Changing a nanobody against a Bacillota PIN domain protein

The site on this PIN domain-containing protein from Bacillota poses a mixed chemical problem. Its helices present aliphatic and aromatic side chains among glutamates, while a neighbouring loop is rich in lysine and arginine. A binder has to cover the nonpolar surface without stranding charges or leaving buried polar groups unpaired.

Target sequence: MKIMIDTNLVLDLLLKRKPFDEAAYKIFKLSEEEKIEAFIASFAITDIYYFLRKELSHEICIEAINTLMEIAKPVSIAKKDIEKALRFSEFNDLEDALQLQCAKKIKADYIVTRDERFLKLTNKAITPDEFLKLYEK

Starting nanobody: QVQLVESGGGLVRTGGSLRLSCAASGSTSSIVVMKWYRQAPGLQREWIATIYRRGGIDYASSVEGRFTGSRENEETVYLYLNNLEPEDTAVYYCEVSLSRLFVTYWGQGTQVTVSS

Predicted structure:
């Protein structure tokens, strides 16, 4: 099972953000155990670093990102991916369009997100809590 | 390895106040966050507060306005318990989370008892 994850799910895990951190922990634990494959857009790493740096030193941020790379797979962005994302007329946010293109490129079964816009725009989008309920069945 | 020691618990009357402390030692440079929890007899452990490395704090709604967290330094945090009620009787725990994923440590806890 392949899932695409967003920046917020990673931050929920790394910064232990209540009330979201328990679901994030469980999902990434499944990926560590190789029961699912978790993917993240490669461009999200800079966003993760930016938000982590608000609370953490450079060295701690790098360590956290290095350990994230042990359990999540980055999805590269090429010219064709950007061109496809720019054609998604239903998005007003280029980052959301690029996230969707990454999910399509890897043939993700789900996009795991708390973002209400994503949940309304594709039937592959699912909340962390709903994903865990579905996985346990 | 990180060791945590909570202190400052005790017996106090309703309306009283206590200051709890949590001191981390060992390999503390990788600490991301420190948290306070409590566990009353027969109940599940309840999250109380998250204290971020740069001093930001989030509180559970159950204690907001009565409890105040603070960070003295990278290894030591406090929890000020004010206007204590019998329902606040619990063992209070400190937890630390490290930058390495899934690595956390817990202290042994400090007992807080609030009498009528």

Every structure and outcome here was computed, and no affinity was measured. Residues are numbered sequentially along each chain, not by an antibody scheme.

In the starting model, the nanobody's CDR1 hydrogen-bonded to target Glu63 through Ser30 and formed a salt bridge with target Asp21 through Lys35. CDR2 lay against the target's Glu55, Leu56 and Ile60, while CDR3 reached from the target's Lys16 across the helices carrying Phe28 and Ile71. Each mutant was made from the best design so far and compared with it.

Mutant 1. R54L, in CDR2, was predicted to be helpful. The binder's Arg54 had simply rested against target Glu55. Leucine kept that contact, added packing on target Leu56 and made a backbone-to-backbone hydrogen bond with Glu55, although binder Leu101 lost touch with target Leu14. A nonpolar side chain probably let the loop settle more closely, and it also removed a positive charge from the vicinity of the target's own Arg53 and Lys54. The change was carried forward.

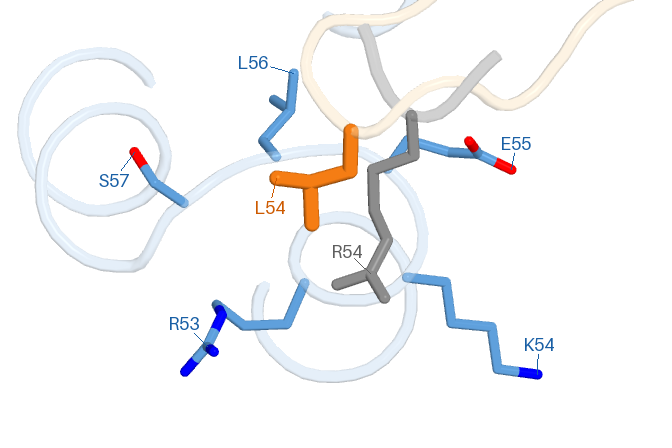
R54L, with the old side chain in gray, the new one in orange and target residues, including Glu55 and Leu56, in blue. Only one of the repeated predictions is pictured each time, with dashes for its possible hydrogen bonds; the discussion ignores those that don't recur across predictions.

Mutant 2. R53I, one position earlier in CDR2, was predicted to be very harmful and was dropped. The binder's arginine had lain against target Leu56, which might seem a natural partner for isoleucine, but the mutant could not be placed on the target with confidence. Isoleucine is short, branched close to the backbone and unable to hydrogen-bond through its side chain, and any of these features might have been the obstacle.

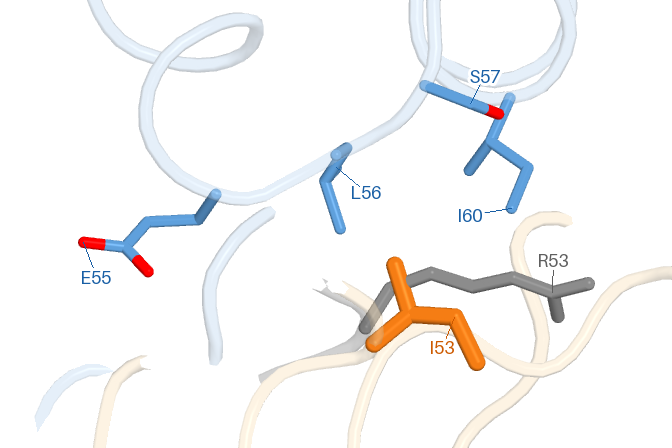
R53I beside target Glu55, Leu56, Ser57 and Ile60.

Mutant 3. For F102L, in CDR3, the prediction was strongly harmful. The binder's Phe102 had spread across target Tyr25, Phe28, Lys29, Glu32 and Ile71, a patch that combines rings and aliphatic carbon with the stems of charged residues. With leucine, no reliable binding geometry emerged. The smaller side chain presumably could not span a surface that suited a broad, flat ring, and phenylalanine stayed.

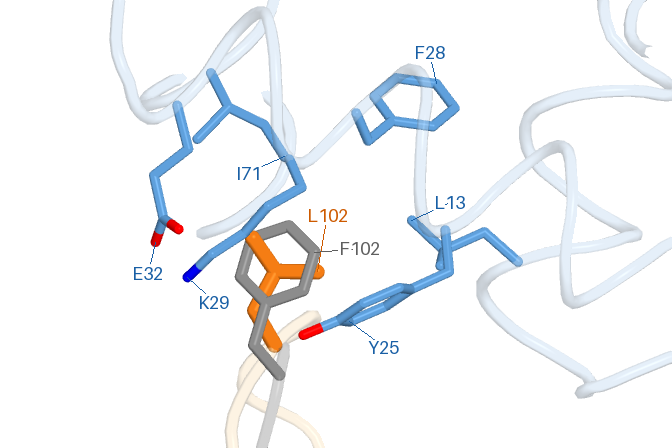
F102L among target Tyr25, Phe28, Lys29, Glu32 and Ile71.

Mutant 4. F102R was also predicted to be very harmful and was discarded. In principle, arginine could have paired with target Glu32, but it would have brought a charge close to target Lys29 and onto the nonpolar surface that the phenylalanine had covered. The modelled complex was too uncertain to show new contacts. Length alone did not appear to substitute for the ring.

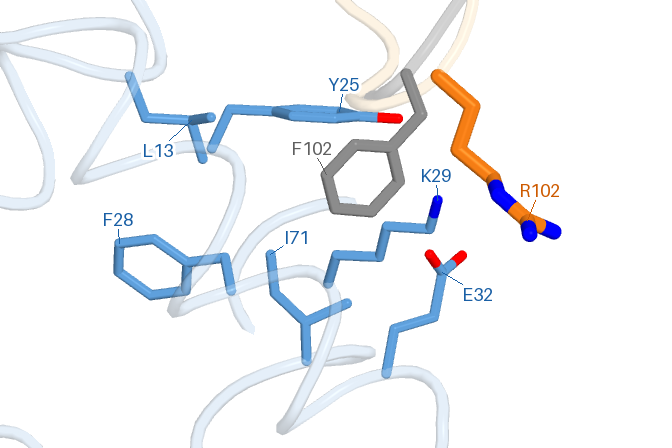
F102R with target Tyr25, Phe28, Lys29, Glu32 and Ile71 around it.

Mutant 5. S97W, near the beginning of CDR3, came out as severely harmful in the prediction. The binder's small Ser97 had sat against target Lys16, which was also contacted by binder Val33 and Lys35. Tryptophan left the nanobody without a convincing placement. Crowding is a likely explanation, since an indole needs far more room than serine in an already occupied corner. Serine was retained.

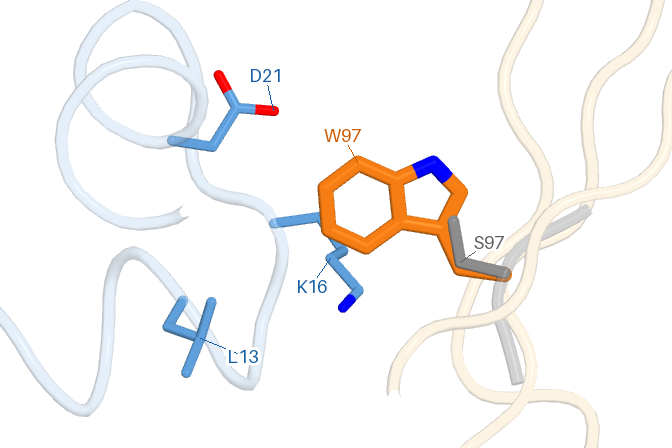
S97W laid onto the earlier design's pose, near target Leu13, Lys16 and Asp21.

Mutant 6. I57T, in CDR2, was predicted to be helpful. Neither isoleucine nor threonine at this binder position touched the target consistently, but nearby binder Tyr52 gained a hydrogen bond to the backbone of target Leu15. Threonine keeps the branched shape while adding polarity, and it may have altered how the loop sat, though the contacts do not establish a mechanism. The best design so far now carried R54L and I57T.

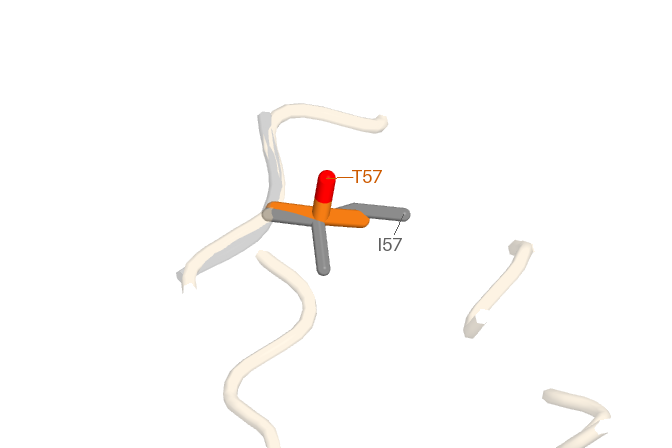
I57T, with no target residue close enough to be drawn.

Mutant 7. The CDR2 change Y52M was predicted to be highly harmful. The binder's Tyr52 had packed against target Leu15 and Glu55 as well as hydrogen-bonding to the Leu15 backbone. Methionine offers nonpolar surface but has neither a rigid ring nor a hydroxyl, and the model no longer settled on a trustworthy complex. The position seemed to need more than hydrophobic bulk, so tyrosine stayed.

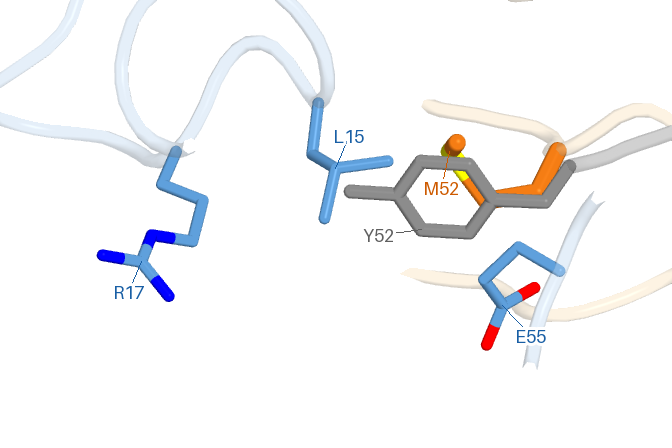
Y52M next to target Leu15, Arg17 and Glu55.

Mutant 8. L54G was predicted to be very harmful, and it was set aside. The binder's Leu54 had supplied both a backbone hydrogen bond to target Glu55 and packing on Glu55 and Leu56. Glycine could in principle make the same bond, yet no dependable docking was found. Removing the side chain probably cost both the packing and some of the restraint that held CDR2 in shape.

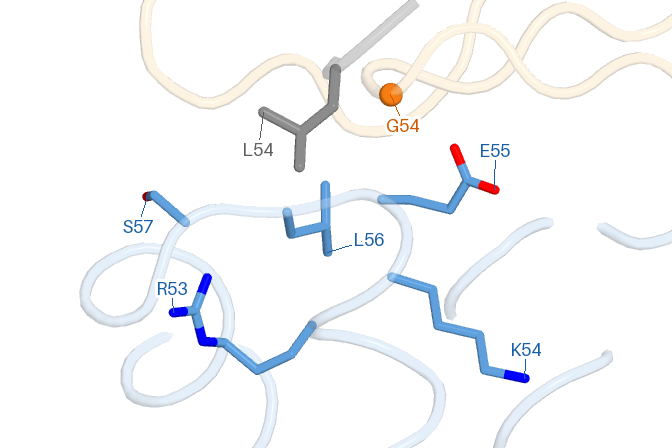
L54G alongside the target stretch from Arg53 to Ser57.

Mutant 9. R53I, now on the background containing Thr57, was again predicted to be strongly harmful. As before, the binder's arginine had contacted target Leu56, and isoleucine left the nanobody's position uncertain. The repeat suggested that the difficulty lay with isoleucine at this position, whichever residue occupied binder position 57. It was not kept.

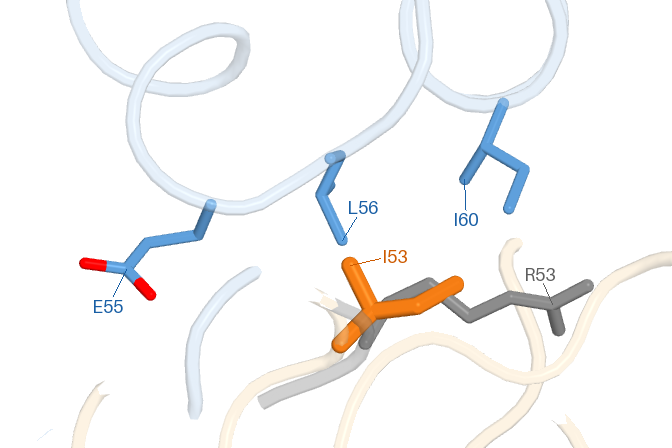
R53I near target Glu55, Leu56 and Ile60.

Mutant 10. With Y52H, the predicted effect was severely harmful. Histidine retains an aromatic ring and can donate a hydrogen bond, but it is smaller and more polar than tyrosine. It may have been too short to reach the target's Leu15 backbone while covering Leu15 and Glu55, although the complex was too poorly defined to confirm this. Together with the methionine result, this pointed to a need for tyrosine's combination of ring, reach and hydroxyl, and that residue remained.

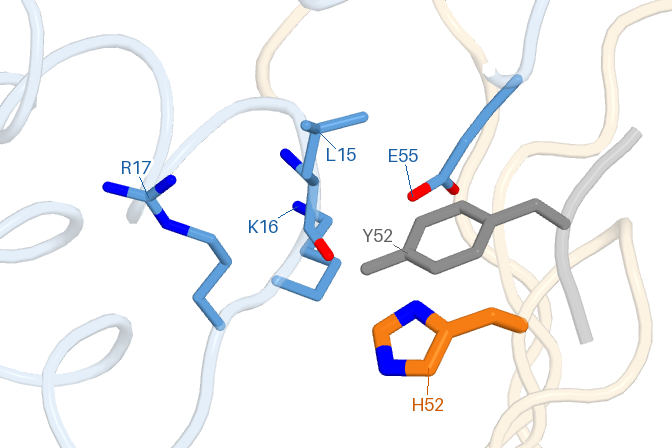
Y52H beside target Leu15, Lys16, Arg17 and Glu55.

Mutant 11. F102L, made this time with Thr57 present, was once more predicted to be very harmful. Here the model was clear enough to inspect. The binder's leucine still touched target Tyr25, Lys29 and Glu32 but missed Phe28 and Ile71, two nonpolar partners of the phenylalanine. Neighbouring binder Leu101 picked up target Leu14 and Leu68, apparently without making up the loss. This supported the idea that the ring's breadth mattered, and Phe102 was kept.

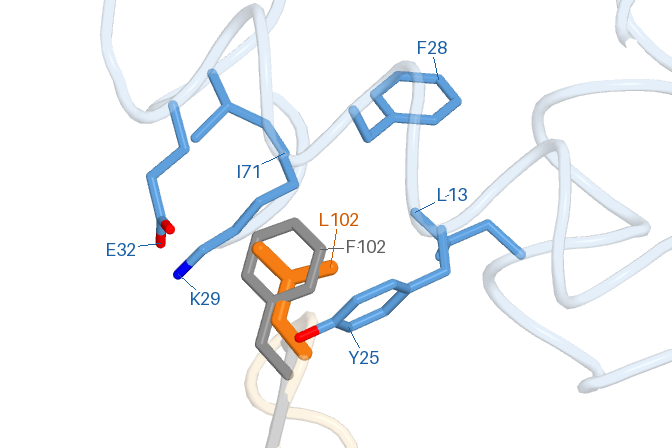
F102L against target Tyr25, Phe28, Lys29, Glu32 and Ile71.

Mutant 12. L54K was predicted to be harmful. The binder's lysine hydrogen-bonded to the backbone of target Arg53 and packed on target Lys54 and Glu55, but it brought its charge close to that arginine and gave up leucine's Glu55 backbone bond and Leu56 contact. Elsewhere, binder Val32 and Arg100 gained contacts with target Leu15 and Thr67, respectively, while binder Tyr37 left target Lys18 and binder Tyr52 lost its hydrogen bond. Since both arginine and lysine fared worse than leucine, positive charge seemed poorly suited to this spot. Leucine stayed.

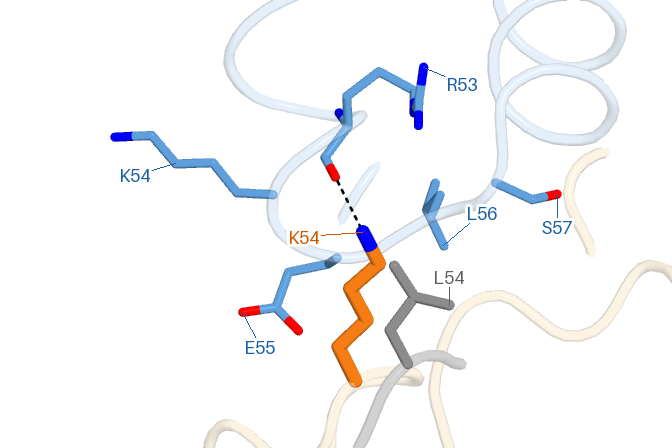
L54K near target Arg53, Lys54, Glu55 and Leu56.

Mutant 13. R53Q, in CDR2, was predicted to be very helpful. Where the binder's arginine had only leaned on target Leu56, glutamine hydrogen-bonded to both the backbone and the side chain of target Ser57 and packed against target Ile60. Its neutral amide can donate and accept hydrogen bonds, and its unbranched stem apparently placed that group at a suitable distance. Isoleucine had also removed the charge, so the gain more likely came from this polar fit than from neutrality alone. Gln53 joined Leu54 and Thr57 in the best design so far.

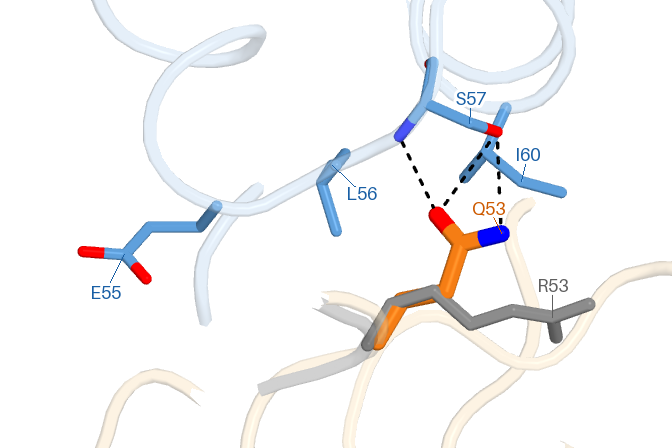
R53Q beside target Leu56, Ser57 and Ile60.

Mutant 14. L101S, in CDR3, was harmful according to the prediction. The binder's Leu101 had packed on target Leu13, Thr67 and Ile71, whereas serine only grazed Thr67. Binder Ser99 gained a contact with target Ala64, and binder Phe102 moved onto target Leu13 and Thr67, abandoning Phe28, Lys29 and Glu32. The ring appeared to fill the space that leucine had vacated at the expense of its own patch. The change was not adopted.

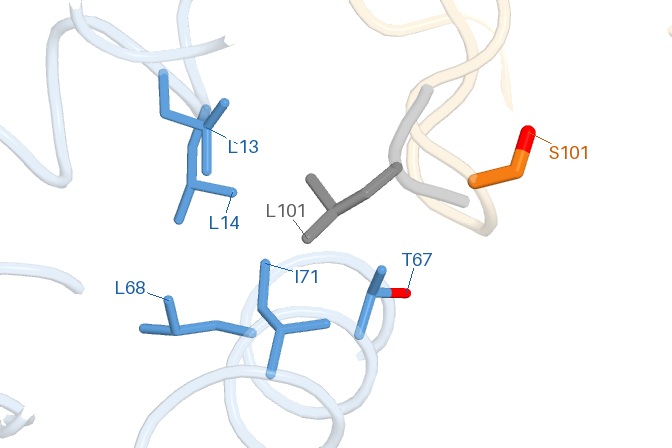
L101S facing target Leu13, Thr67 and Ile71.

Mutant 15. L101Q was likewise predicted to be harmful. Glutamine is closer to leucine in size, yet it made no lasting contact with the target, probably because its amide was ill suited to this largely nonpolar surface. Binder Phe102 again shifted, reaching target Leu13, Leu14 and Thr67 and leaving Phe28, Lys29 and Glu32. Both polar replacements thus suggested that Leu101, which was retained, fills its own site and helps keep its neighbour in place.

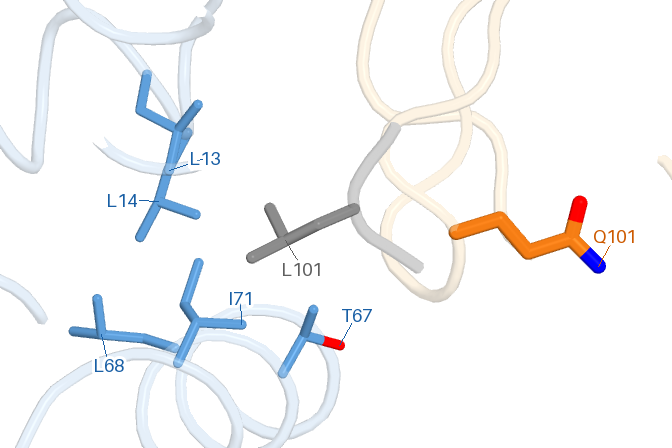
L101Q among target Leu13, Leu14, Thr67, Leu68 and Ile71.

The best design overall was mutant 13, carrying R53Q, R54L and I57T. It was predicted to be a large improvement on the starting nanobody, and its interface was modelled with confidence.

Final nanobody: QVQLVESGGGLVRTGGSLRLSCAASGSTSSIVVMKWYRQAPGLQREWIATIYQLGGTDYASSVEGRFTGSRENEETVYLYLNNLEPEDTAVYYCEVSLSRLFVTYWGQGTQVTVSS

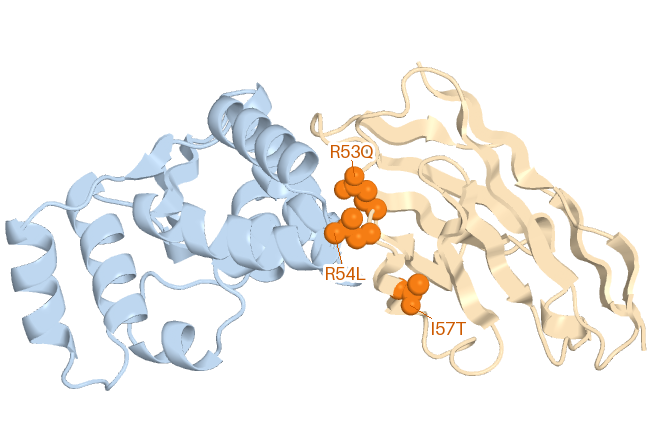
The whole final complex, with the target in pale blue, the binder in pale orange and the side chains that differ from the start as orange spheres.

Against this target, the predictions favor nonpolar CDR3 side chains on the helices and a closely fitted, hydrogen-bonding CDR2. In CDR3, that means leucine at binder position 101 for target Leu13, Thr67 and Ile71, a broad aromatic ring at 102 reaching target Phe28 and Ile71, and a small residue at 97 beside target Lys16. In CDR2, they favor tyrosine at 52 for the target's Leu15 backbone, a neutral amide at 53 for target Ser57, leucine at 54 against target Glu55 and Leu56, and threonine over isoleucine at 57, seemingly for an indirect reason.

Other modelled contacts were never tested by a change: binder Ser30 and Ser99 with target Glu63, Val32 with target Leu56, Val33 and Lys35 with target Lys16, Lys35 with target Asp21, and framework Tyr37 and Trp47 with target Lys18. At the binder positions that were tested, the predictions argue against methionine or histidine at 52, isoleucine at 53, glycine or positive charge at 54, tryptophan's bulk at 97, polar side chains at 101, and trading the ring at 102 for leucine or arginine.